# Nanobody variants against a putative quinol monooxygenase

The target is a putative quinol monooxygenase from Marinifilaceae, or possibly one domain of it.

Target sequence: MKDQKISIVARILVREGEADTVKAELLKLADLSKSDKGCINYDLHQDKENSNLFFVYENWKNPDALQKHVESTHFTEYMKATELATEEFVVNKMIHIA

Starting nanobody, numbered sequentially along the chain: QVQLQESGGGLVQAGGSLRLSCAVSGSNFRDNDYGWYRQAPGKQREFVASITSGGTTNYRDSVKGRFTISRDNAKNTVYLQMNSLKPEDTAVYYCNARSYAGGNRFKFRNYWGQGTQVTVSS

This is the structural model for those sequences.
Amino acid sequence: MKDQKISIVARILVREGEADTVKAELLKLADLSKSDKGCINYDLHQDKENSNLFFVYENWKNPDALQKHVESTHFTEYMKATELATEEFVVNKMIHIA
Amino acid sequence: QVQLQESGGGLVQAGGSLRLSCAVSGSNFRDNDYGWYRQAPGKQREFVASITSGGTTNYRDSVKGRFTISRDNAKNTVYLQMNSLKPEDTAVYYCNARSYAGGNRFKFRNYWGQGTQVTVSS
């Protein structure tokens, strides 16, 4: 139970005019996050019809790996750099069921 | 969803006062953090003041002692009392709400009003 894989979908809606700035920060975050211990994948997506909308699909080996990721310098610096430009930030923690 | 409506902006002489109001609808007013931001033409939007759901306030250094943010939970309204206004305070003022789902810092939404113009003349 305590070592159960955690799947993540993060939805990030960016304020009008800020998409290029936040995209650059997301690309940096994604590159660094792929090397975090216990990161299985870290896949950044931009919505095809709304350029201000991003999704990240992630899998983490266990809850401890995810916790260390969110405590990392690169995650904390991403949040500081983008939180004013971010209209919505929603992380769904999921289990794989099919 | 949170909807924000600012009012109370206008033209005022330097040294004067204005009170901005931000009417909040669409969700539980008490649980949100609120702030005021401002933007002058050609400049980035900048922080002015904030108030947490617990009532803790914070201010940009240049407005401390002159501006006071407050919230009225009975009226679902956030206020910015602006005293001793200076020409440098001229800007569009925006109300901001940050809503956290269950206090989770990884589930938040920012909401913005459309802004109210404040013009301070000498």

All structures and binding effects here are computed by a model rather than measured.

## 1. Arg98Leu

Taken on its own, Arg98Leu is predicted to be roughly binding-neutral. In the starting design, Arg98 in the binder's CDR3 loop lies against the target's helical Glu83 and forms a salt bridge with it. Leucine has no charge and makes no lasting contact with the target. The bridge therefore seems to add little, and the starting design remains the running best.

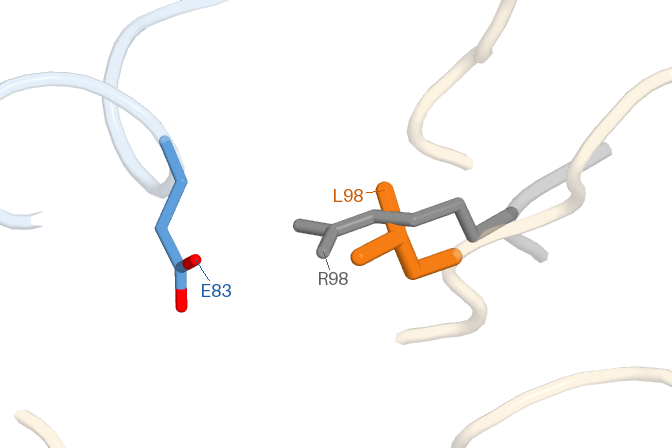
Arg98Leu beside target Glu83, with the old side chain in gray, the new one in orange and target residues in blue. Here and below, any dashes link polar atoms that lie close in one sampled model; a bond that most other predictions lack is treated as absent in the text.

## 2. Arg98Glu/Arg109Tyr

The model suggests that Arg98Glu/Arg109Tyr leaves affinity for the target far lower than before. The original CDR3 arginines form salt bridges, Arg98 with target Glu83 and Arg109 with target Glu88. The variant has no reliable bound arrangement, so its contacts are unknown. Removing both positive charges and placing an acid near Glu83 plausibly suits this acidic surface poorly, though neither mutation is isolated.

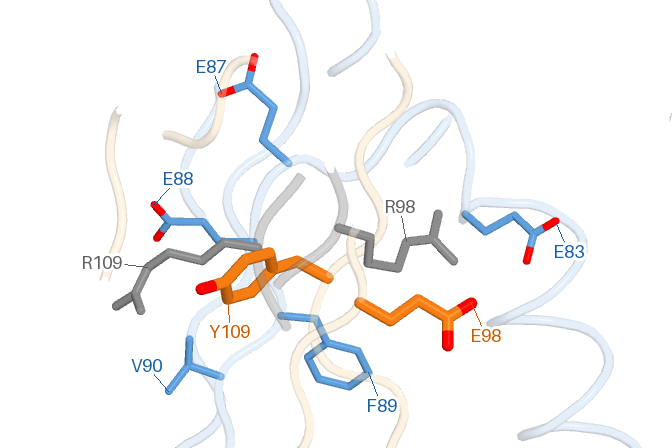
Arg98Glu/Arg109Tyr with target Glu83, Glu87, Glu88, Phe89 and Val90.

## 3. Phe108Asn/Arg109Ile

In this model, Phe108Asn/Arg109Ile appears to leave the binder much worse at binding the target. Binder Phe108, also in CDR3, rests against target Met79, Thr86 and Phe89, and its backbone hydrogen-bonds to that of Phe89. The variant cannot be placed with confidence. Small, polar asparagine would cover this largely nonpolar patch poorly, and isoleucine cannot pair with the charge on Glu88. Either could contribute.

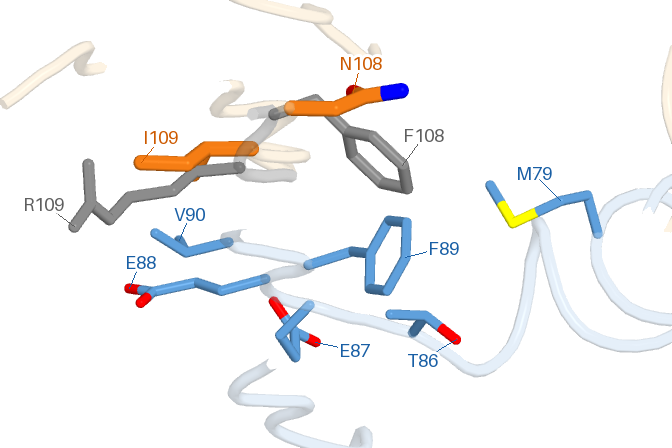
Phe108Asn/Arg109Ile with target Met79, Thr86 and Glu87 through Val90.

## 4. Phe108Pro

By itself, Phe108Pro is predicted to disfavor binding strongly. No dependable complex emerges. Proline lacks the ring that reaches target Met79, and it has no backbone NH to donate in a pairing like the one with Phe89. Position 108 probably matters for its side chain, its backbone or both.

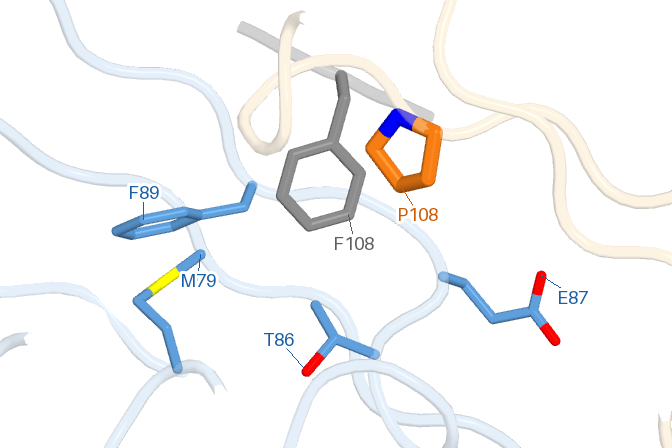
Phe108Pro with target Met79, Thr86, Glu87 and Phe89.

## 5. Phe106Gln

The model suggests that Phe106Gln lowers affinity for the target. Binder Phe106, in CDR3, fits against Val70 and Phe75 from the target's helical region and Phe89 and Val91 from its strand, with a backbone hydrogen bond to Val91. With glutamine, the binder's placement is uncertain. A polar amide is likely a poor match for such a hydrophobic cluster, and the starting design is still the running best.

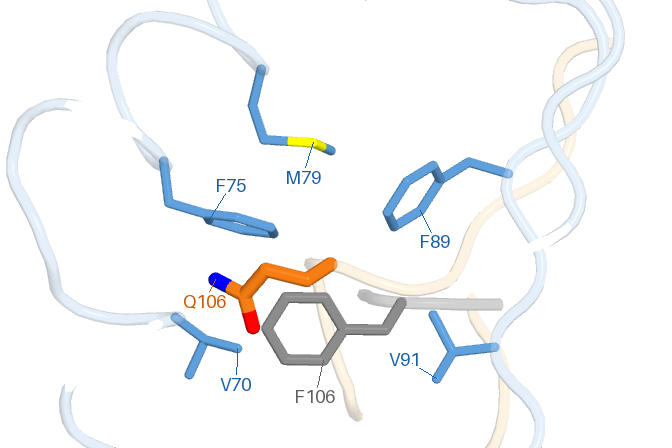
Phe106Gln with target Val70, Phe75, Met79, Phe89 and Val91.

## 6. Arg105Pro/Phe106Leu

In this model, Arg105Pro/Phe106Leu appears to make the nanobody better at binding the target. Binder Arg105 only grazes target Val70 and Phe89, and the proline replacing it has no persistent contact. Leu106 keeps the phenylalanine's contacts with Val70, Phe75, Phe89 and Val91, including the backbone hydrogen bond.

These nearly unchanged contacts do not explain the gain. Proline may stiffen CDR3 in a useful shape, or leucine may fit the cluster more comfortably, but the effects cannot be separated. Both mutations are carried forward in the new running best.

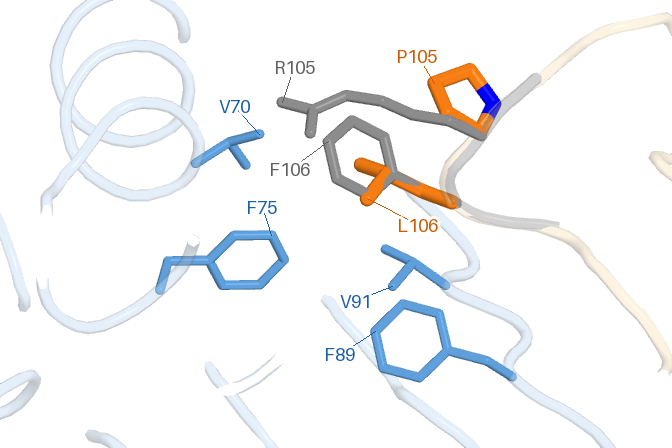
Arg105Pro/Phe106Leu with target Val70, Phe75, Phe89 and Val91.

## 7. Asn110Tyr

As a single change to the running best, Asn110Tyr is predicted to disfavor binding. Binder Asn110, in CDR3, hydrogen-bonds to the backbone of target Glu83 and Thr86, lies against Glu87 and pairs with it backbone to backbone. Tyrosine keeps that pairing but merely leans on Glu83 and Thr86.

Elsewhere, the Arg98 salt bridge disappears, Leu106 leaves target Phe89 and Phe108 leaves Thr86. The compact amide seems better suited than a bulky ring to hydrogen bonding where the target's helix gives way to its strand.

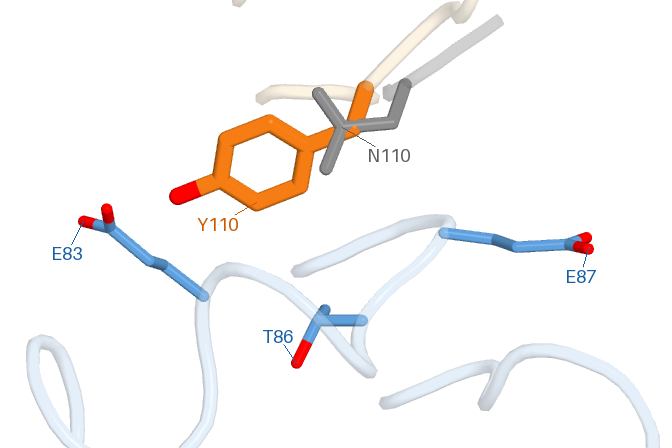
Asn110Tyr with target Glu83, Thr86 and Glu87.

## 8. Leu106Thr

The model suggests that Leu106Thr leaves affinity far below that of the running best. Leucine spans the target's hydrophobic cluster, whereas the threonine variant finds no convincing position. Threonine is shorter and carries a hydroxyl, so this result, like that for glutamine, points to a need for nonpolar bulk at binder position 106.

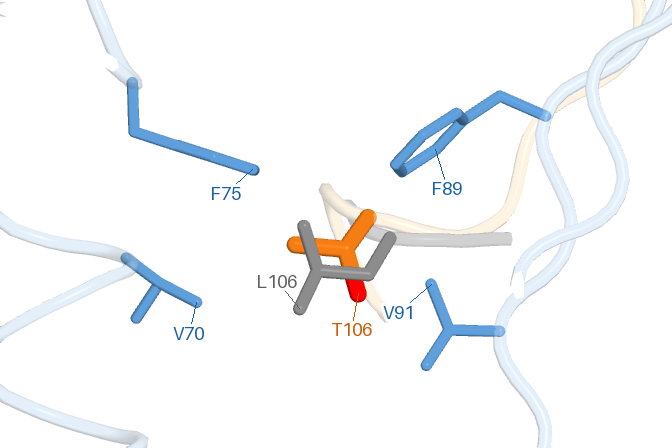
Leu106Thr with target Val70, Phe75, Phe89 and Val91.

## 9. Leu106Tyr/Arg109Phe

In this model, Leu106Tyr/Arg109Phe appears to make binding much weaker. Binder Tyr106 retains target Val70, Phe75 and Val91, along with the backbone bond, but loses Phe89. Phe109 lies against Glu88 and Val90 without the salt bridge that arginine makes. The lost charge or a hydroxyl in the hydrophobic cluster could be responsible, although the modest contact changes do not fully account for so large a drop.

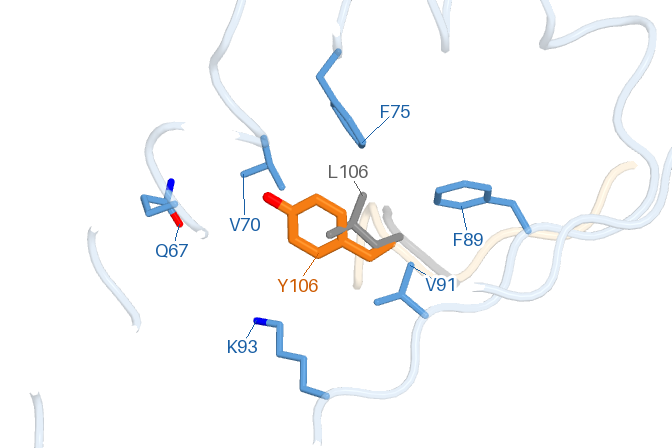
Leu106Tyr, one of this variant's mutations, with target Gln67, Val70, Phe75, Phe89, Val91 and Lys93.

## 10. Leu106Tyr/Phe108Tyr

Taken together, Leu106Tyr/Phe108Tyr is predicted to disfavor binding strongly. Both binder positions keep their backbone hydrogen bonds, but Tyr106 loses target Val70 and Tyr108 loses Met79. The added hydroxyls may keep the rings from settling against the helical side of the site. Neither mutation is tested alone, but backbone pairing seems insufficient to preserve the modelled affinity.

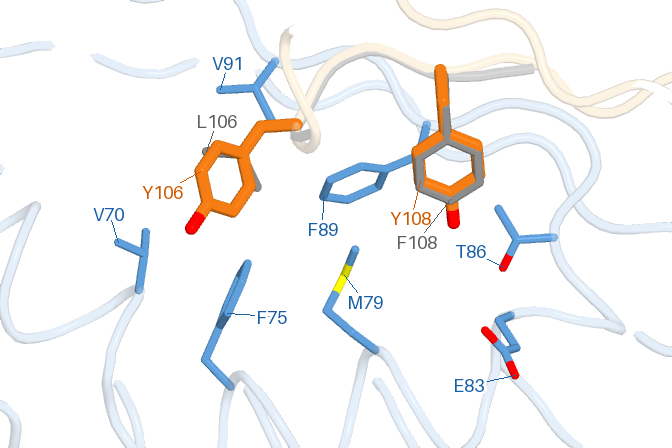
Leu106Tyr/Phe108Tyr with target Val70, Phe75, Met79, Glu83, Thr86, Phe89 and Val91.

## 11. Phe108Val/Arg109Asp

The model suggests that Phe108Val/Arg109Asp sharply reduces affinity for the target. It yields no trustworthy bound structure. Valine is nonpolar but probably too short to bridge target Met79 and Phe89 as phenylalanine does. Aspartate swaps the binder's salt bridge with Glu88 for a likely repulsion. The loss could come from either or both.

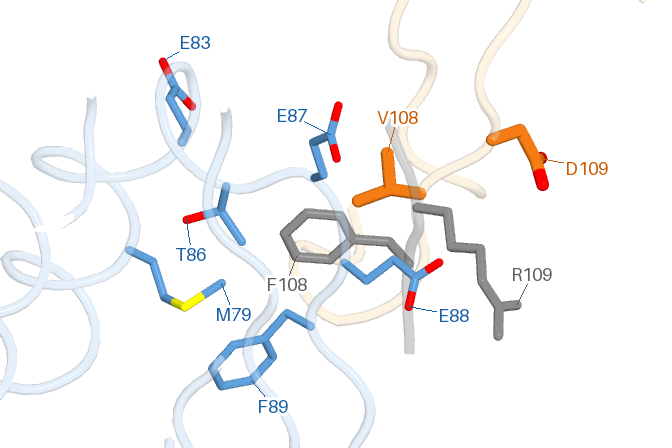
Phe108Val/Arg109Asp with target Met79, Glu83 and Thr86 through Phe89.

## 12. Leu106Trp/Asn110Asp

In this model, Leu106Trp/Asn110Asp appears to leave the binder far worse at binding the target. Its bound position is again unresolved. Tryptophan may be too large for the space leucine occupies among target Val70, Phe75, Phe89 and Val91. Aspartate resembles asparagine in shape, but cannot donate side-chain hydrogen bonds to the target's backbone and brings a negative charge near Glu83 and Glu87. The running best still carries only Arg105Pro/Phe106Leu.

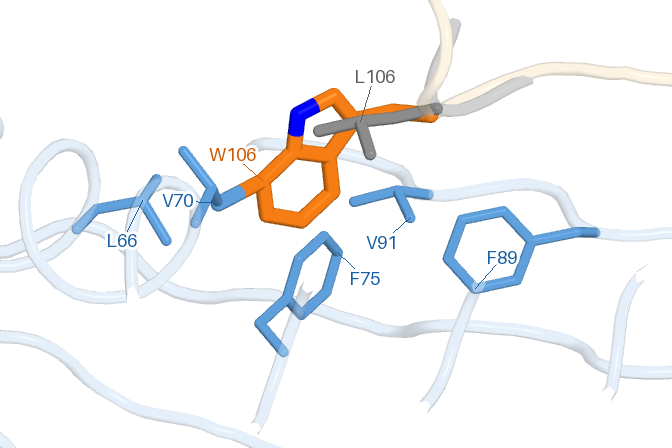
Leu106Trp, one of this variant's mutations, with target Leu66, Val70, Phe75, Phe89 and Val91.

## 13. Ala101Tyr

Taken on its own, Ala101Tyr is predicted to favor binding. Binder Ala101, in CDR3, makes no consistent contact with the target. Tyrosine reaches the target's strand, lies against Glu88 and Val90, and hydrogen-bonds to Glu88. A ring tipped with a hydroxyl suits a nonpolar residue next to an acid.

The new contacts appear to outweigh the loss of the Arg98 salt bridge, of Leu106's contact with target Phe89 and of Phe108's with Thr86. Those same losses accompany Asn110Tyr, so they are unlikely to explain that result by themselves. Tyr101 joins Pro105 and Leu106 in the running best.

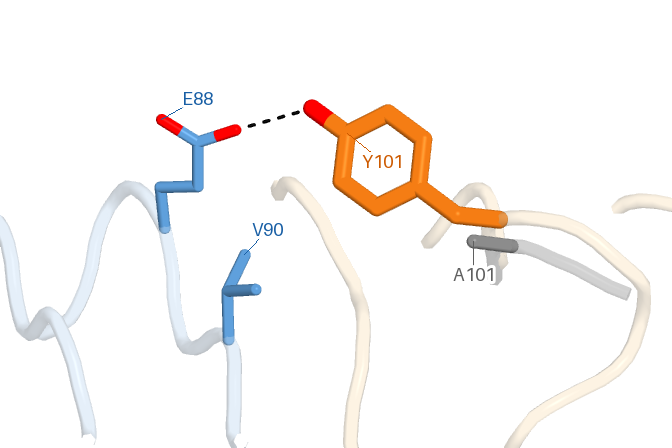
Ala101Tyr with target Glu88 and Val90.

## 14. Phe108Pro with Tyr101, Pro105 and Leu106

The model suggests that Phe108Pro leaves affinity much lower on this background too. In the running best, binder Phe108 contacts target Met79 and Phe89 and pairs with the Phe89 backbone. Proline again gives no credible complex, so the mutations gathered so far do not seem to compensate for losing this anchor.

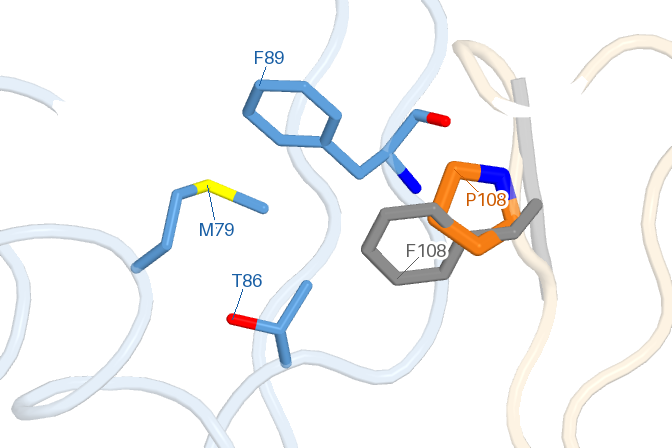
Phe108Pro laid onto the earlier design's pose, with target Met79, Thr86 and Phe89.

## 15. Tyr101Glu/Arg109Lys

In this model, Tyr101Glu/Arg109Lys appears to weaken binding. Binder Glu101 gives up the tyrosine's contacts with target Glu88 and Val90. Lys109 lies against Glu88, as does Arg109, which forms no salt bridge in the running best. Phe108 regains target Thr86, and Asn110 regains its hydrogen bond to the Glu83 backbone.

Replacing tyrosine with an acid that Glu88 would repel is the likelier cause, though a cost from lysine cannot be excluded.

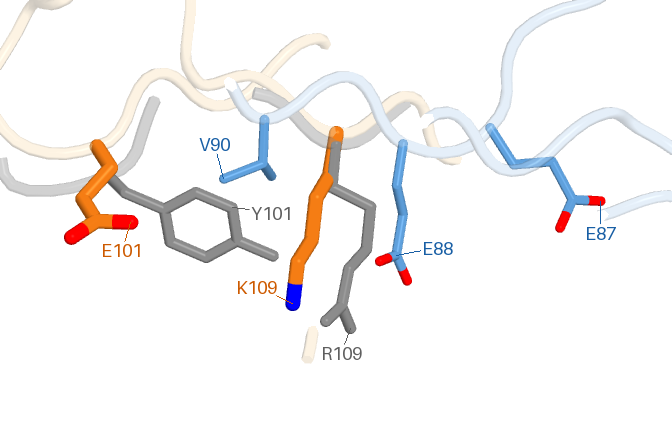
Tyr101Glu/Arg109Lys with target Glu87, Glu88 and Val90.

## 16. Lys107Met

Alone, Lys107Met is predicted to disfavor binding. Binder Lys107, in CDR3, rests on target Val90, and methionine touches both Val90 and Val91. The Arg98 salt bridge, Phe108's contact with Thr86 and Asn110's bond to the Glu83 backbone all return.

However, neighboring Leu106 loses both its packing and its backbone hydrogen bond with target Val91. Loosening that end of the strand pairing probably costs more than the recovered contacts provide, and the mutation is not kept.

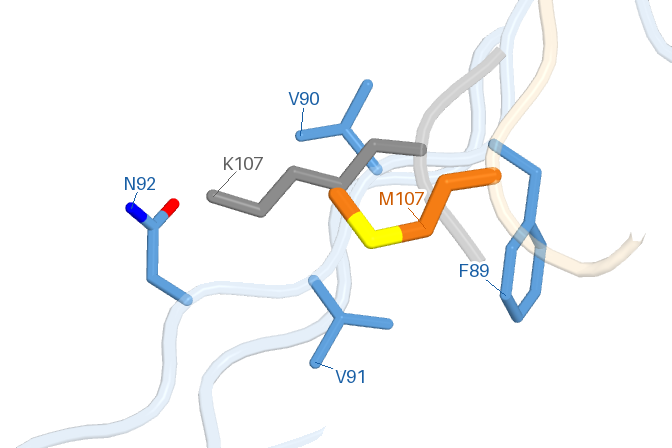
Lys107Met with target Phe89, Val90, Val91 and Asn92.

## What this target wants from a binder

The best design overall is variant 13, carrying Ala101Tyr/Arg105Pro/Phe106Leu. It is predicted to bind far better than the starting nanobody, with moderate confidence in the modelled interface.

Final sequence: QVQLQESGGGLVQAGGSLRLSCAVSGSNFRDNDYGWYRQAPGKQREFVASITSGGTTNYRDSVKGRFTISRDNAKNTVYLQMNSLKPEDTAVYYCNARSYYGGNPLKFRNYWGQGTQVTVSS

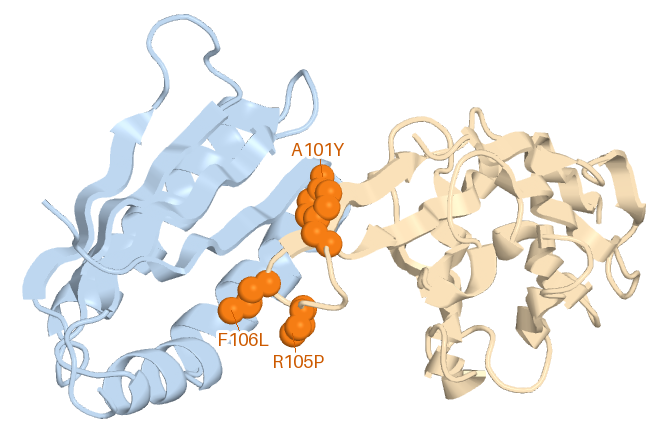
The final complex, with the target in pale blue, the binder in pale orange and side chains that differ from the start as orange spheres.

The predictions favor a CDR3 that runs along the target's strand, with binder positions 106, 108 and 110 pairing backbone to backbone with target Val91, Phe89 and Glu87. Position 106 needs a substantial nonpolar side chain against Val70, Phe75 and Val91, and leucine preceded by Pro105 does best. Position 108 favors phenylalanine against Met79 and Phe89, while 110 favors asparagine for hydrogen bonding to the Thr86 backbone.

Tyr101 adds packing and a hydrogen bond at target Glu88 and Val90, beside the binder's Lys107 and Arg109. Arginine is the safest choice at 109, though it is never changed alone, and the Arg98 salt bridge appears dispensable. In the framework, Tyr37 hydrogen-bonds to target Glu83 and joins Trp112 against Leu84, while Arg45 sits near the like-charged target Arg15. These framework positions remain untested.

The predictions argue against small or polar residues at 106, proline at 108, tyrosine at 110 and changes that pull position 106 away from Val91. Less directly, because the evidence comes from paired mutations, they also disfavor tyrosine or tryptophan at 106, other replacements for Phe108, and acids facing the target's glutamates.